Q: What is the target, and where does the binder sit?

A: It is a DUF6933 domain-containing protein from Bacillaceae, possibly a single domain of it. An 87-residue helical minibinder sits against a site of helices and loops that mixes hydrophobic and acidic residues. All structures and binding changes here are computed predictions, not observations.

Q: The target sequence is: MHIQLTKKLSDEMKIKVVKPDLTNEIQLFCWHANIFKIGRKKCVLVMNNVTRYCFIIYGLVKKDFTNFEELMKENLMTNFLANEFDVQKIDLYMEQLGEVQYTATSDRSIISQMNDMIINAEYIIYHMAEKDEVISLLDLNFKLNETPLVKLGSYPLKLMSEALDNLV

The starting binder is: DEEKEEIDELQKAFVEFLIAADFFIGSGGNDEYFRELKRAAEIFERAFSRFLRESSESRLRAFSNFLRLASRQLREILFAIREYEKQ

In silico complex, binder last:
């Protein structure tokens, strides 16, 4: 499993990353991650290299950046379950992740789509706050994954569901 | 079949529990959301305990990642429930 970090995120994690060699990696098990802020809260958006399935981790503190692998895997599985993907396929996916390797970003299209999703998230949060409505992180992530990506001709939730269903 | 239905029911109960927890946290500790969280937690805890008690070892291994996550989340959220009740 590769988690490809933006410069800002690798600096926050206090790790040095190099460009990945992805030629022998199954991209469905590889992700990009970028740090951003909502108000004073540090957040990370994680996006799948193939499906663009994404989720936000909210309100990270110093220890969360030190233990990011465990935090990321836990949030990934929680979001998969909340999206009602097949538990057997979820467990199979988690089993195949293997060891985490942190590497640099290598795809400008994924970075651009991550930034678009961050903007969408900020918009949803702003509108929910304007209506004095409670914001669920799981519901926010579900809404992001229902957002059609013009270049894909589909939306991340559907693509990730299909990818998990095809997993052997 | 019966085995798939059991795991699907457990997943549904877990998801309802997680959603209730997420709304409670997002509200900053609202009593209405707290009551919903307690109800969802009781339902999930019963289903989870039953699944653990009645499942074969091979079945428990097949869902080990789900069960490990579920166990951790249940412990953490039950702790948060007890802390809220002290207020």
């Amino acid at each position: 499993m590769h988690i490809q970090l933006t410069k800002k995120l690798s600096d926050e994690m206090k790790i040095k990353v190099v460009k990945p060699d992805l030629t022998n990696e199954i991209q469905l098990f590889c992700w990009h991650a970028n740090i951003f802020k909502i108000g004073r809260k540090k957040c990370v958006l994680v996006m799948n290299n193939v499906t663009r399935y994404c989720f936000i981790i909210y309100g990270l503190v110093k220890k969360d950046f030190t233990n990011f692998e465990e935090l990321m895997k836990e949030n990934l599985m929680t979001n998969f379950l909340a999206n009602e993907f097949d538990v057997q396929k979820i467990d199979l996916y988690m089993e195949q992740l293997g060891e985490v390797q942190y590497t640099a970003t290598s795809d400008r299209s994924i970075i651009s789509q991550m930034n678009d999703m961050i903007i969408n998230a900020e918009y949803i949060i702003y509108h929910m706050a304007e209506k004095d409505e409670v914001i669920s992180l799981l519901d926010l992530n579900f809404k992001l994954n229902e957002t059609p990506l013009v270049k894909l001709g589909s939306y991340p939730l559907k693509l990730m569901s299909e990818a998990l269903d095809n997993l052997v | 079949d019966e085995e798939k239905e059991e795991i699907d029911e457990l997943q549904k109960a877990f998801v309802e529990f997680l959603i209730a927890a997420d709304f409670f946290i997002g509200s900053g500790g609202n009593d209405e959301y707290f009551r919903e969280l307690k109800r969802a937690a009781e339902i999930f805890e019963r289903a989870f305990s039953r699944f653990l008690r009645e499942s074969s070892e091979s079945r428990l291994r097949a869902f080990s990642n789900f069960l490990r996550l579920a166990s951790r989340q249940l412990r953490e959220i039950l702790f948060a429930i007890r802390e809220y009740e002290k207020q």

The first round mutates the binder with Q11L and L18Q. Could they weaken the interaction?

A: On helix 1, Gln11 hydrogen-bonds to the target backbone at Leu81 and Phe85 and rests against Leu81 and Val87; Leu18 grazes target Thr78 and Leu138. Yes, predicted binding weakens greatly. Gln18 meets Thr78 and Leu11 keeps the packing, but the hydrogen bonds vanish, as do those from binder Asp22. These losses probably contribute.

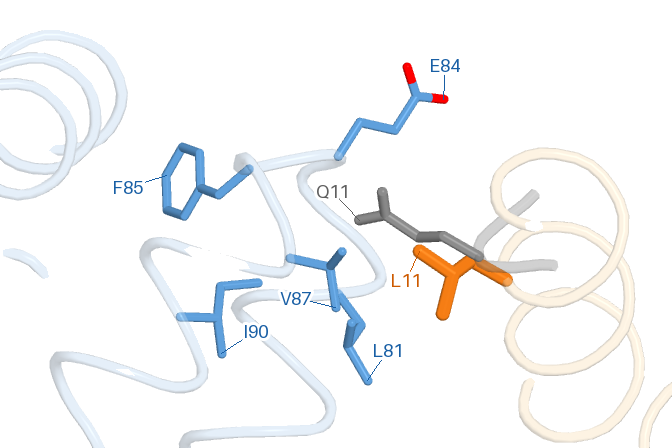
Q11L near target Leu81, Phe85 and Val87, with the old side chain gray, the new orange and target residues blue. These views use one predicted model apiece and draw its polar contacts as dashes; the text counts only contacts that most of the models share.

Q: What's the verdict on D22I with Y33I?

A: Asp22 hydrogen-bonds to the target backbone at Leu137 and Leu138, while Tyr33, on helix 2, touches target Val134. Unfavourable, with much weaker predicted binding. No reliable pose emerges, though isoleucine's side chain cannot replace those hydrogen bonds.

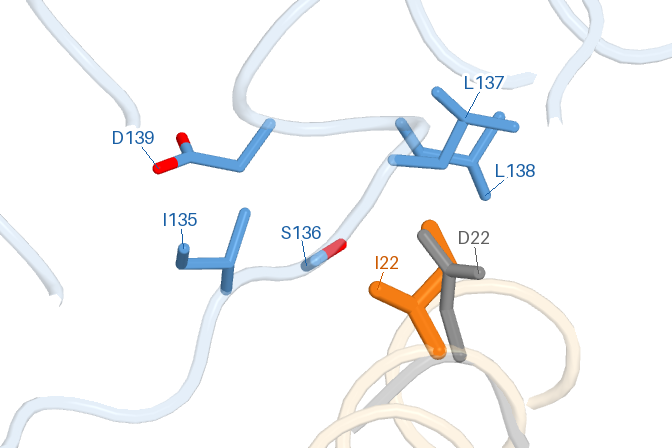
D22I, overlaid on the earlier pose, near target Ser136, Leu137 and Leu138.

Q: Describe the change in predicted affinity from L69W with Q73N.

A: On helix 3, Leu69 lies against target Glu74 and Met77, and Gln73 brushes Glu74. Predicted affinity falls sharply. Trp69 meets target Met77, Thr78 and Leu81, Asn73 makes no lasting contact, and binder Asn65 loses a hydrogen bond to target Asp91. The bulky ring may disturb the fit.

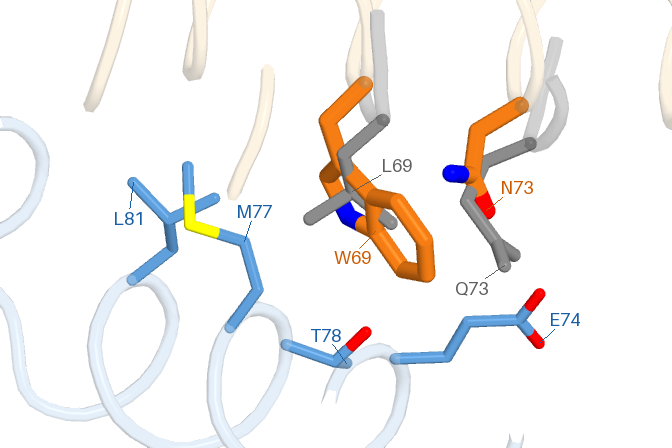
L69W and Q73N near target Glu74, Met77, Thr78 and Leu81.

Q: Does the I19R variant gain or lose affinity?

A: Ile19, on helix 1, only skims target Leu138. The variant gains predicted affinity and becomes the best design so far. Arg19 forms a salt bridge with target Asp139, so a long, positive side chain seems to suit this acidic spot.

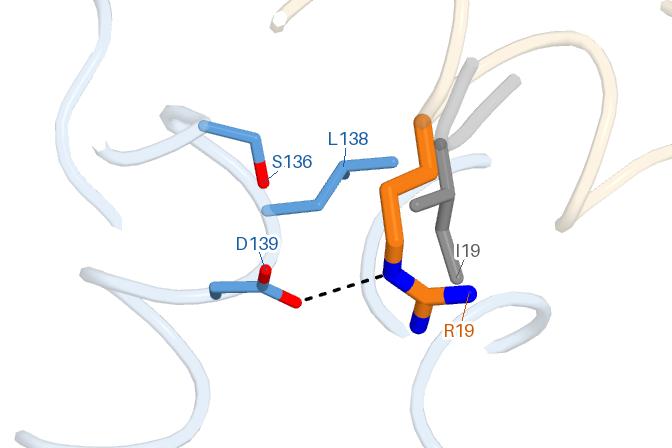
I19R near target Ser136, Leu138 and Asp139.

Q: With I19R carried forward, do V15L and F63Y make a weaker or stronger partner?

A: Val15 contacts target Leu81 and Ala82; Phe63, on helix 3, contacts target Val87 and Gln88. Weaker, the prediction suggests. Leu15 trades Leu81 for target Glu84, while Tyr63 adds a hydrogen bond to Gln88. The lost hydrophobic contact may outweigh that bond.

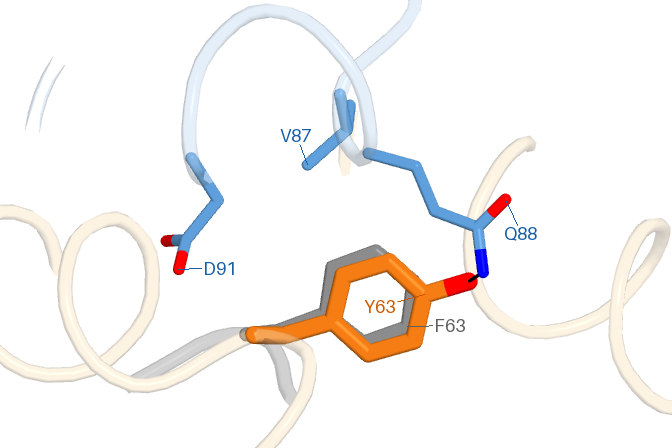
F63Y near target Val87, Gln88 and Asp91.

Q: Could V15I with R72T weaken the interaction?

A: Val15 sits against target Leu81 and Ala82, and Arg72, on helix 3, forms salt bridges with target Glu70 and Glu74. Yes, weaker binding is expected. Ile15 keeps both contacts, but Thr72 holds neither glutamate, making the lost charge the likelier cause.

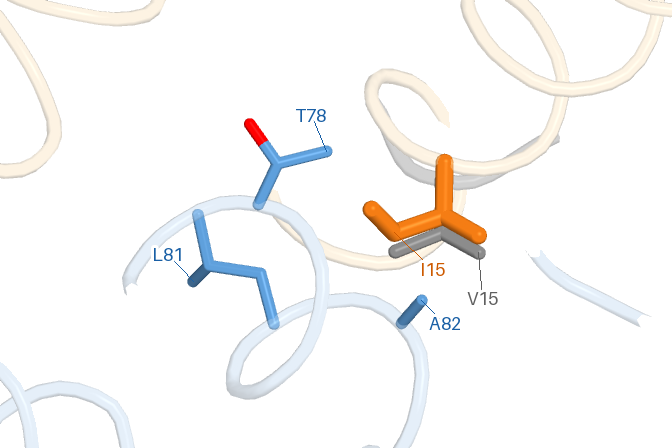
V15I near target Thr78, Leu81 and Ala82.

Q: What's the verdict on L69I with Q73V?

A: Leu69 touches target Glu74 and Met77; Gln73 hardly reaches Glu74. Neutral: predicted binding is about unchanged, and neither mutation is kept. Ile69 preserves leucine's contacts, plausibly through similar size and character, while Val73 has no stable partner.

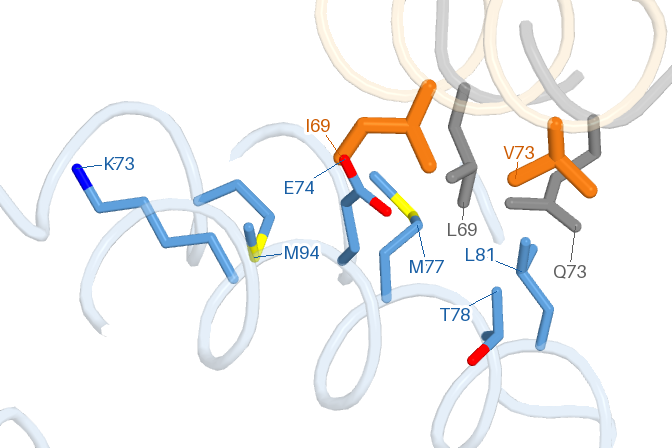
L69I and Q73V near target Glu74, Met77 and Thr78.

Q: How does predicted affinity change with L69A?

A: This shortens the same leucine, which covers target Glu74 and Met77. Predicted affinity falls steeply. Ala69 scarcely reaches either residue, suggesting that this position needs enough hydrophobic bulk to span the gap.

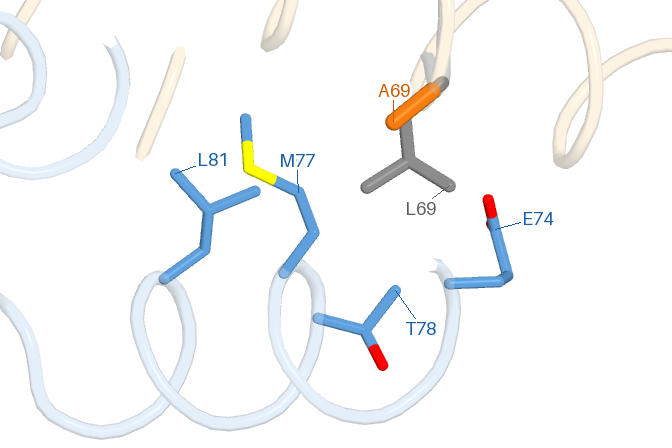
L69A near target Glu74 and Met77.

Q: Does R19S gain or lose affinity against the best design so far?

A: Arg19 pairs with target Asp139. The variant loses a great deal of predicted affinity. Ser19 merely grazes target Ser136 and Leu138, and the missing salt bridge probably explains the drop.

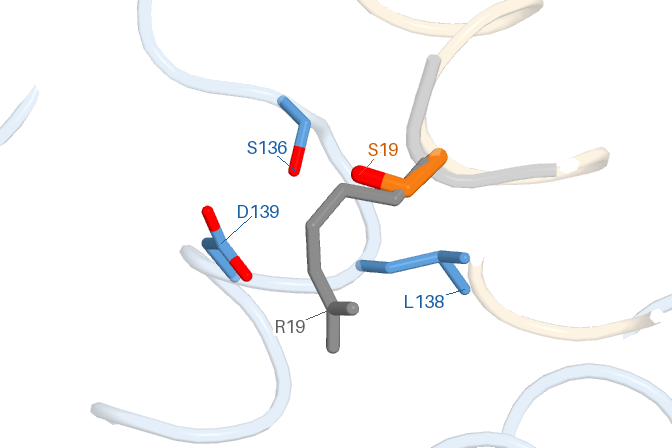
R19S near target Ser136, Leu138 and Asp139.

Q: Is the R19Q variant a weaker or stronger partner?

A: Again the starting contact is Arg19's salt bridge to target Asp139. Much weaker, as modelled. Gln19 does hydrogen-bond to Asp139, which implies that reaching the acid is insufficient without a positive charge.

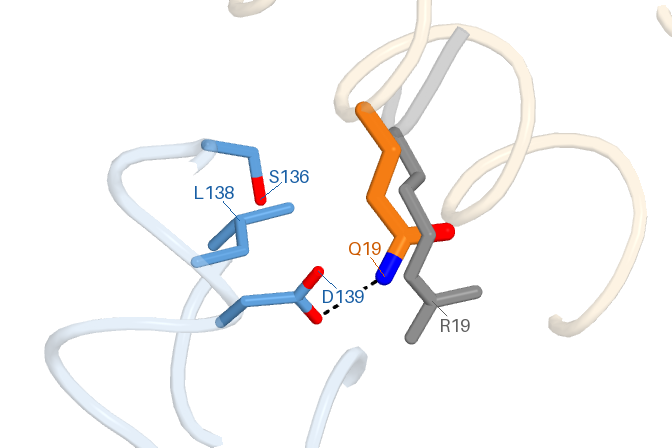
R19Q near target Ser136, Leu138 and Asp139.

Q: Could Q11M weaken the interaction?

A: Gln11 hydrogen-bonds to the target backbone at Leu81 and Phe85. Yes, it is predicted to weaken it severely. The pose is too uncertain to assign contacts, but methionine lacks the amide that makes those bonds.

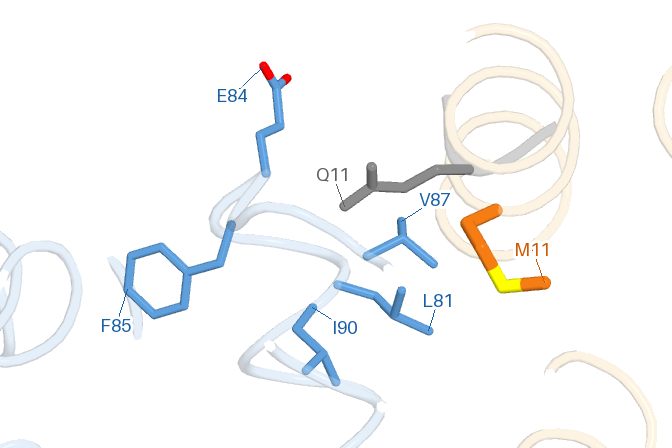
Q11M near target Leu81, Phe85 and Val87.

Q: What's the verdict on F66L?

A: Phe66, on helix 3, presses against target Leu81 and Val87, and its backbone hydrogen-bonds to target Asp91. Unfavourable, with weaker computed binding. Leu66 instead meets target Met77, Ile90 and Asp91, and binder Asn65 loses contacts with target Asp91 and Met94. The aromatic ring probably fills this hydrophobic patch better and steadies its neighbour.

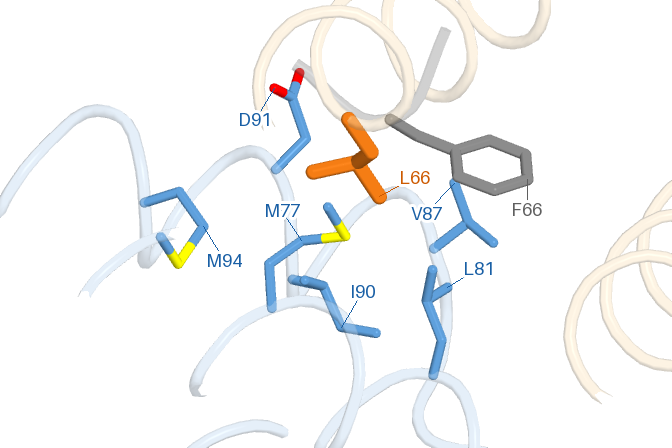
F66L near target Met77, Leu81, Val87, Ile90 and Asp91.

Q: Describe the change in predicted affinity from N65S.

A: Asn65 touches target Met77 and Met94 and hydrogen-bonds to target Asp91 through both side chain and backbone. Predicted affinity holds roughly steady, and Asn65 stays. Ser65 retains Met77 and the backbone bond, and a hydrogen bond to target Glu95 may offset what it loses.

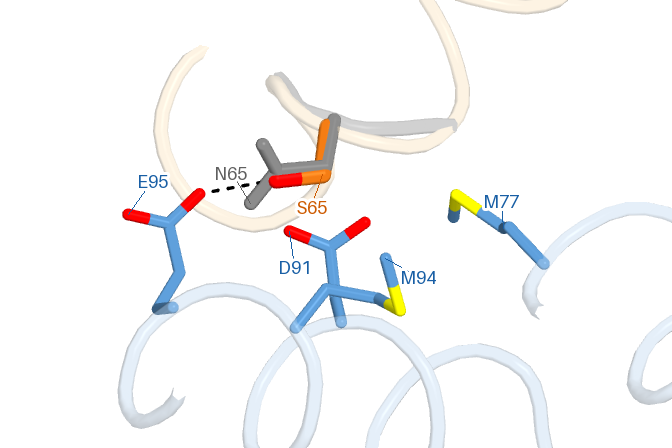
N65S near target Met77, Asp91, Met94 and Glu95.

Q: Does the variant with L18M and R72K gain or lose affinity?

A: Leu18 lightly touches target Thr78 and Leu138, while Arg72 bridges target Glu70 and Glu74. It gains predicted affinity and becomes the best design so far. Met18 settles against Thr78, Lys72 keeps both salt bridges and lies along Glu74, and binder Phe23 picks up target Ile135. Closer packing may explain the gain, but neither mutation can be credited alone.

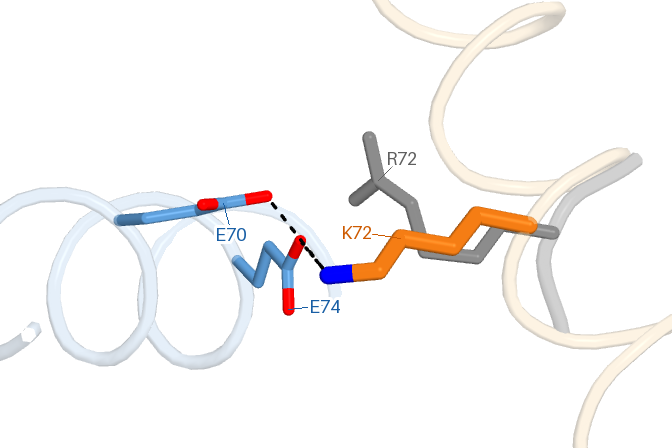
R72K near target Glu70 and Glu74.

Q: With both carried forward, does Q11M make a weaker or stronger partner?

A: Gln11 still bonds to the target backbone at Leu81 and Phe85. Far weaker, by prediction. Met11 touches target Leu81 and Val87 without those bonds, and binder Ile7, Phe63 and Asn65 lose contacts too. Hydrophobic packing apparently cannot substitute for the amide.

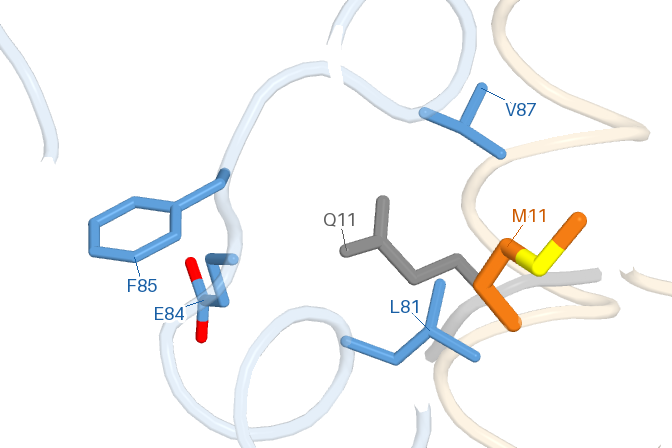
Q11M near target Leu81, Glu84, Phe85 and Val87.

Q: Could V15L with K72L weaken the interaction?

A: Val15 meets target Leu81 and Ala82, and Lys72 pairs with target Glu70 and Glu74. Yes, modelled binding is much weaker. Leu15 keeps valine's contacts, whereas Leu72 only brushes Glu74, again pointing to the lost salt bridges.

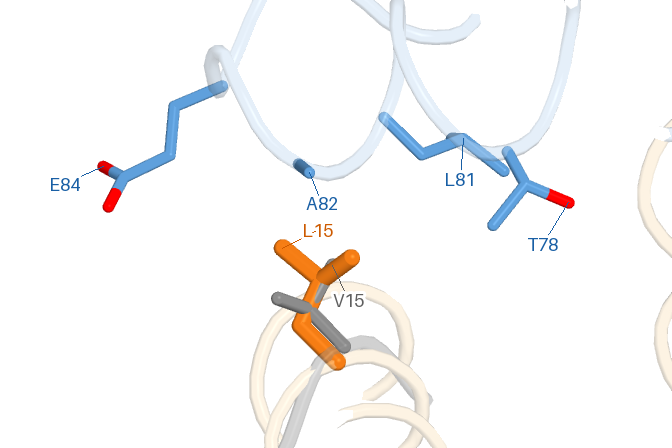
V15L near target Leu81, Ala82 and Glu84.

Q: What's the verdict on F63Y alone?

A: Phe63 rests on target Val87 and Gln88. Neutral: expected binding is about the same, so Phe63 stays. Tyr63 keeps both contacts, hinting that V15L caused the loss when the two were paired, although the background differed.

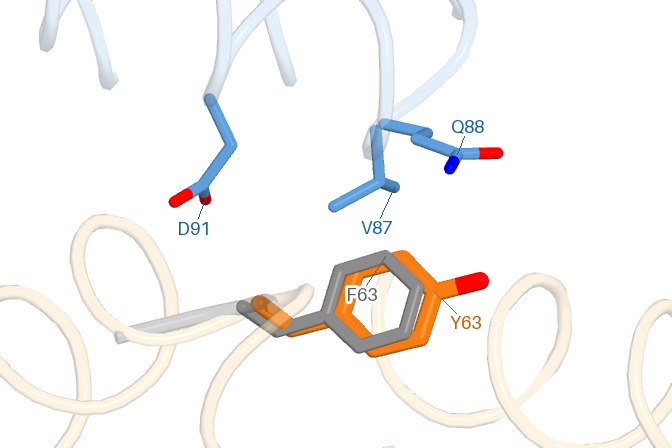
F63Y near target Val87, Gln88 and Asp91.

Q: How does predicted affinity change with R46S?

A: Arg46, on helix 2, has no lasting contact with the target. Predicted affinity holds about level, and the mutation is not kept. Ser46 has no such contact either, which probably explains the indifference.

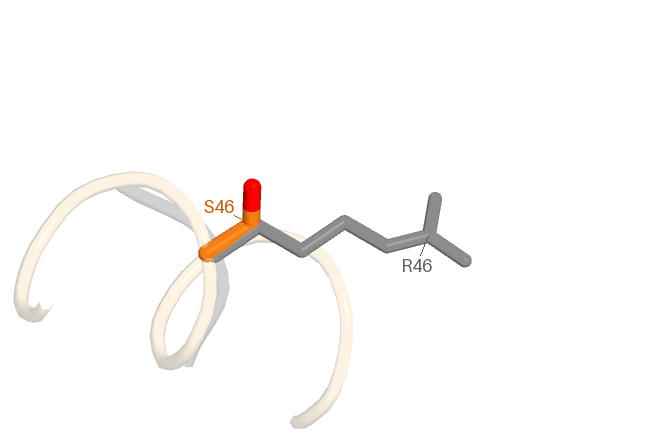
R46S, with no target residue close enough to draw.

Q: Which design is best overall?

A: The one carrying L18M, I19R and R72K, which has a confidently modelled interface and is predicted to bind better than the start: DEEKEEIDELQKAFVEFMRAADFFIGSGGNDEYFRELKRAAEIFERAFSRFLRESSESRLRAFSNFLRLASKQLREILFAIREYEKQ

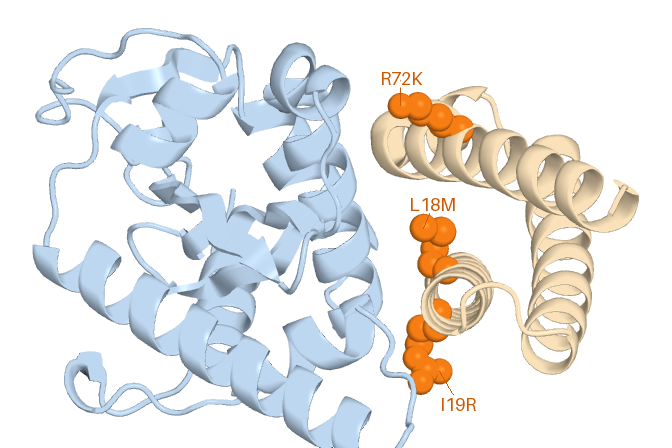
The final complex, with the target pale blue, the binder pale orange and the side chains changed by L18M, I19R and R72K as orange spheres.

Q: What does this target want from a binder?

A: The predictions favour positive charges facing its acids: binder Arg19 for target Asp139, and lysine or arginine at binder position 72 for target Glu70 and Glu74. They also favour polar side chains that hydrogen-bond to the target backbone, clearly Gln11 and probably Asp22, which changes only alongside another mutation.

Around target Met77, Thr78, Leu81 and Val87, they favour well-sized hydrophobic residues on the binder: Phe66, leucine or isoleucine at 69 and, less certainly, Val15 and Met18. Binder position 63 accepts phenylalanine or tyrosine, and 65 asparagine or serine.

They argue against uncharged residues at 19 or 72, hydrophobic replacements at 11, leucine at 66, and alanine or probably tryptophan at 69.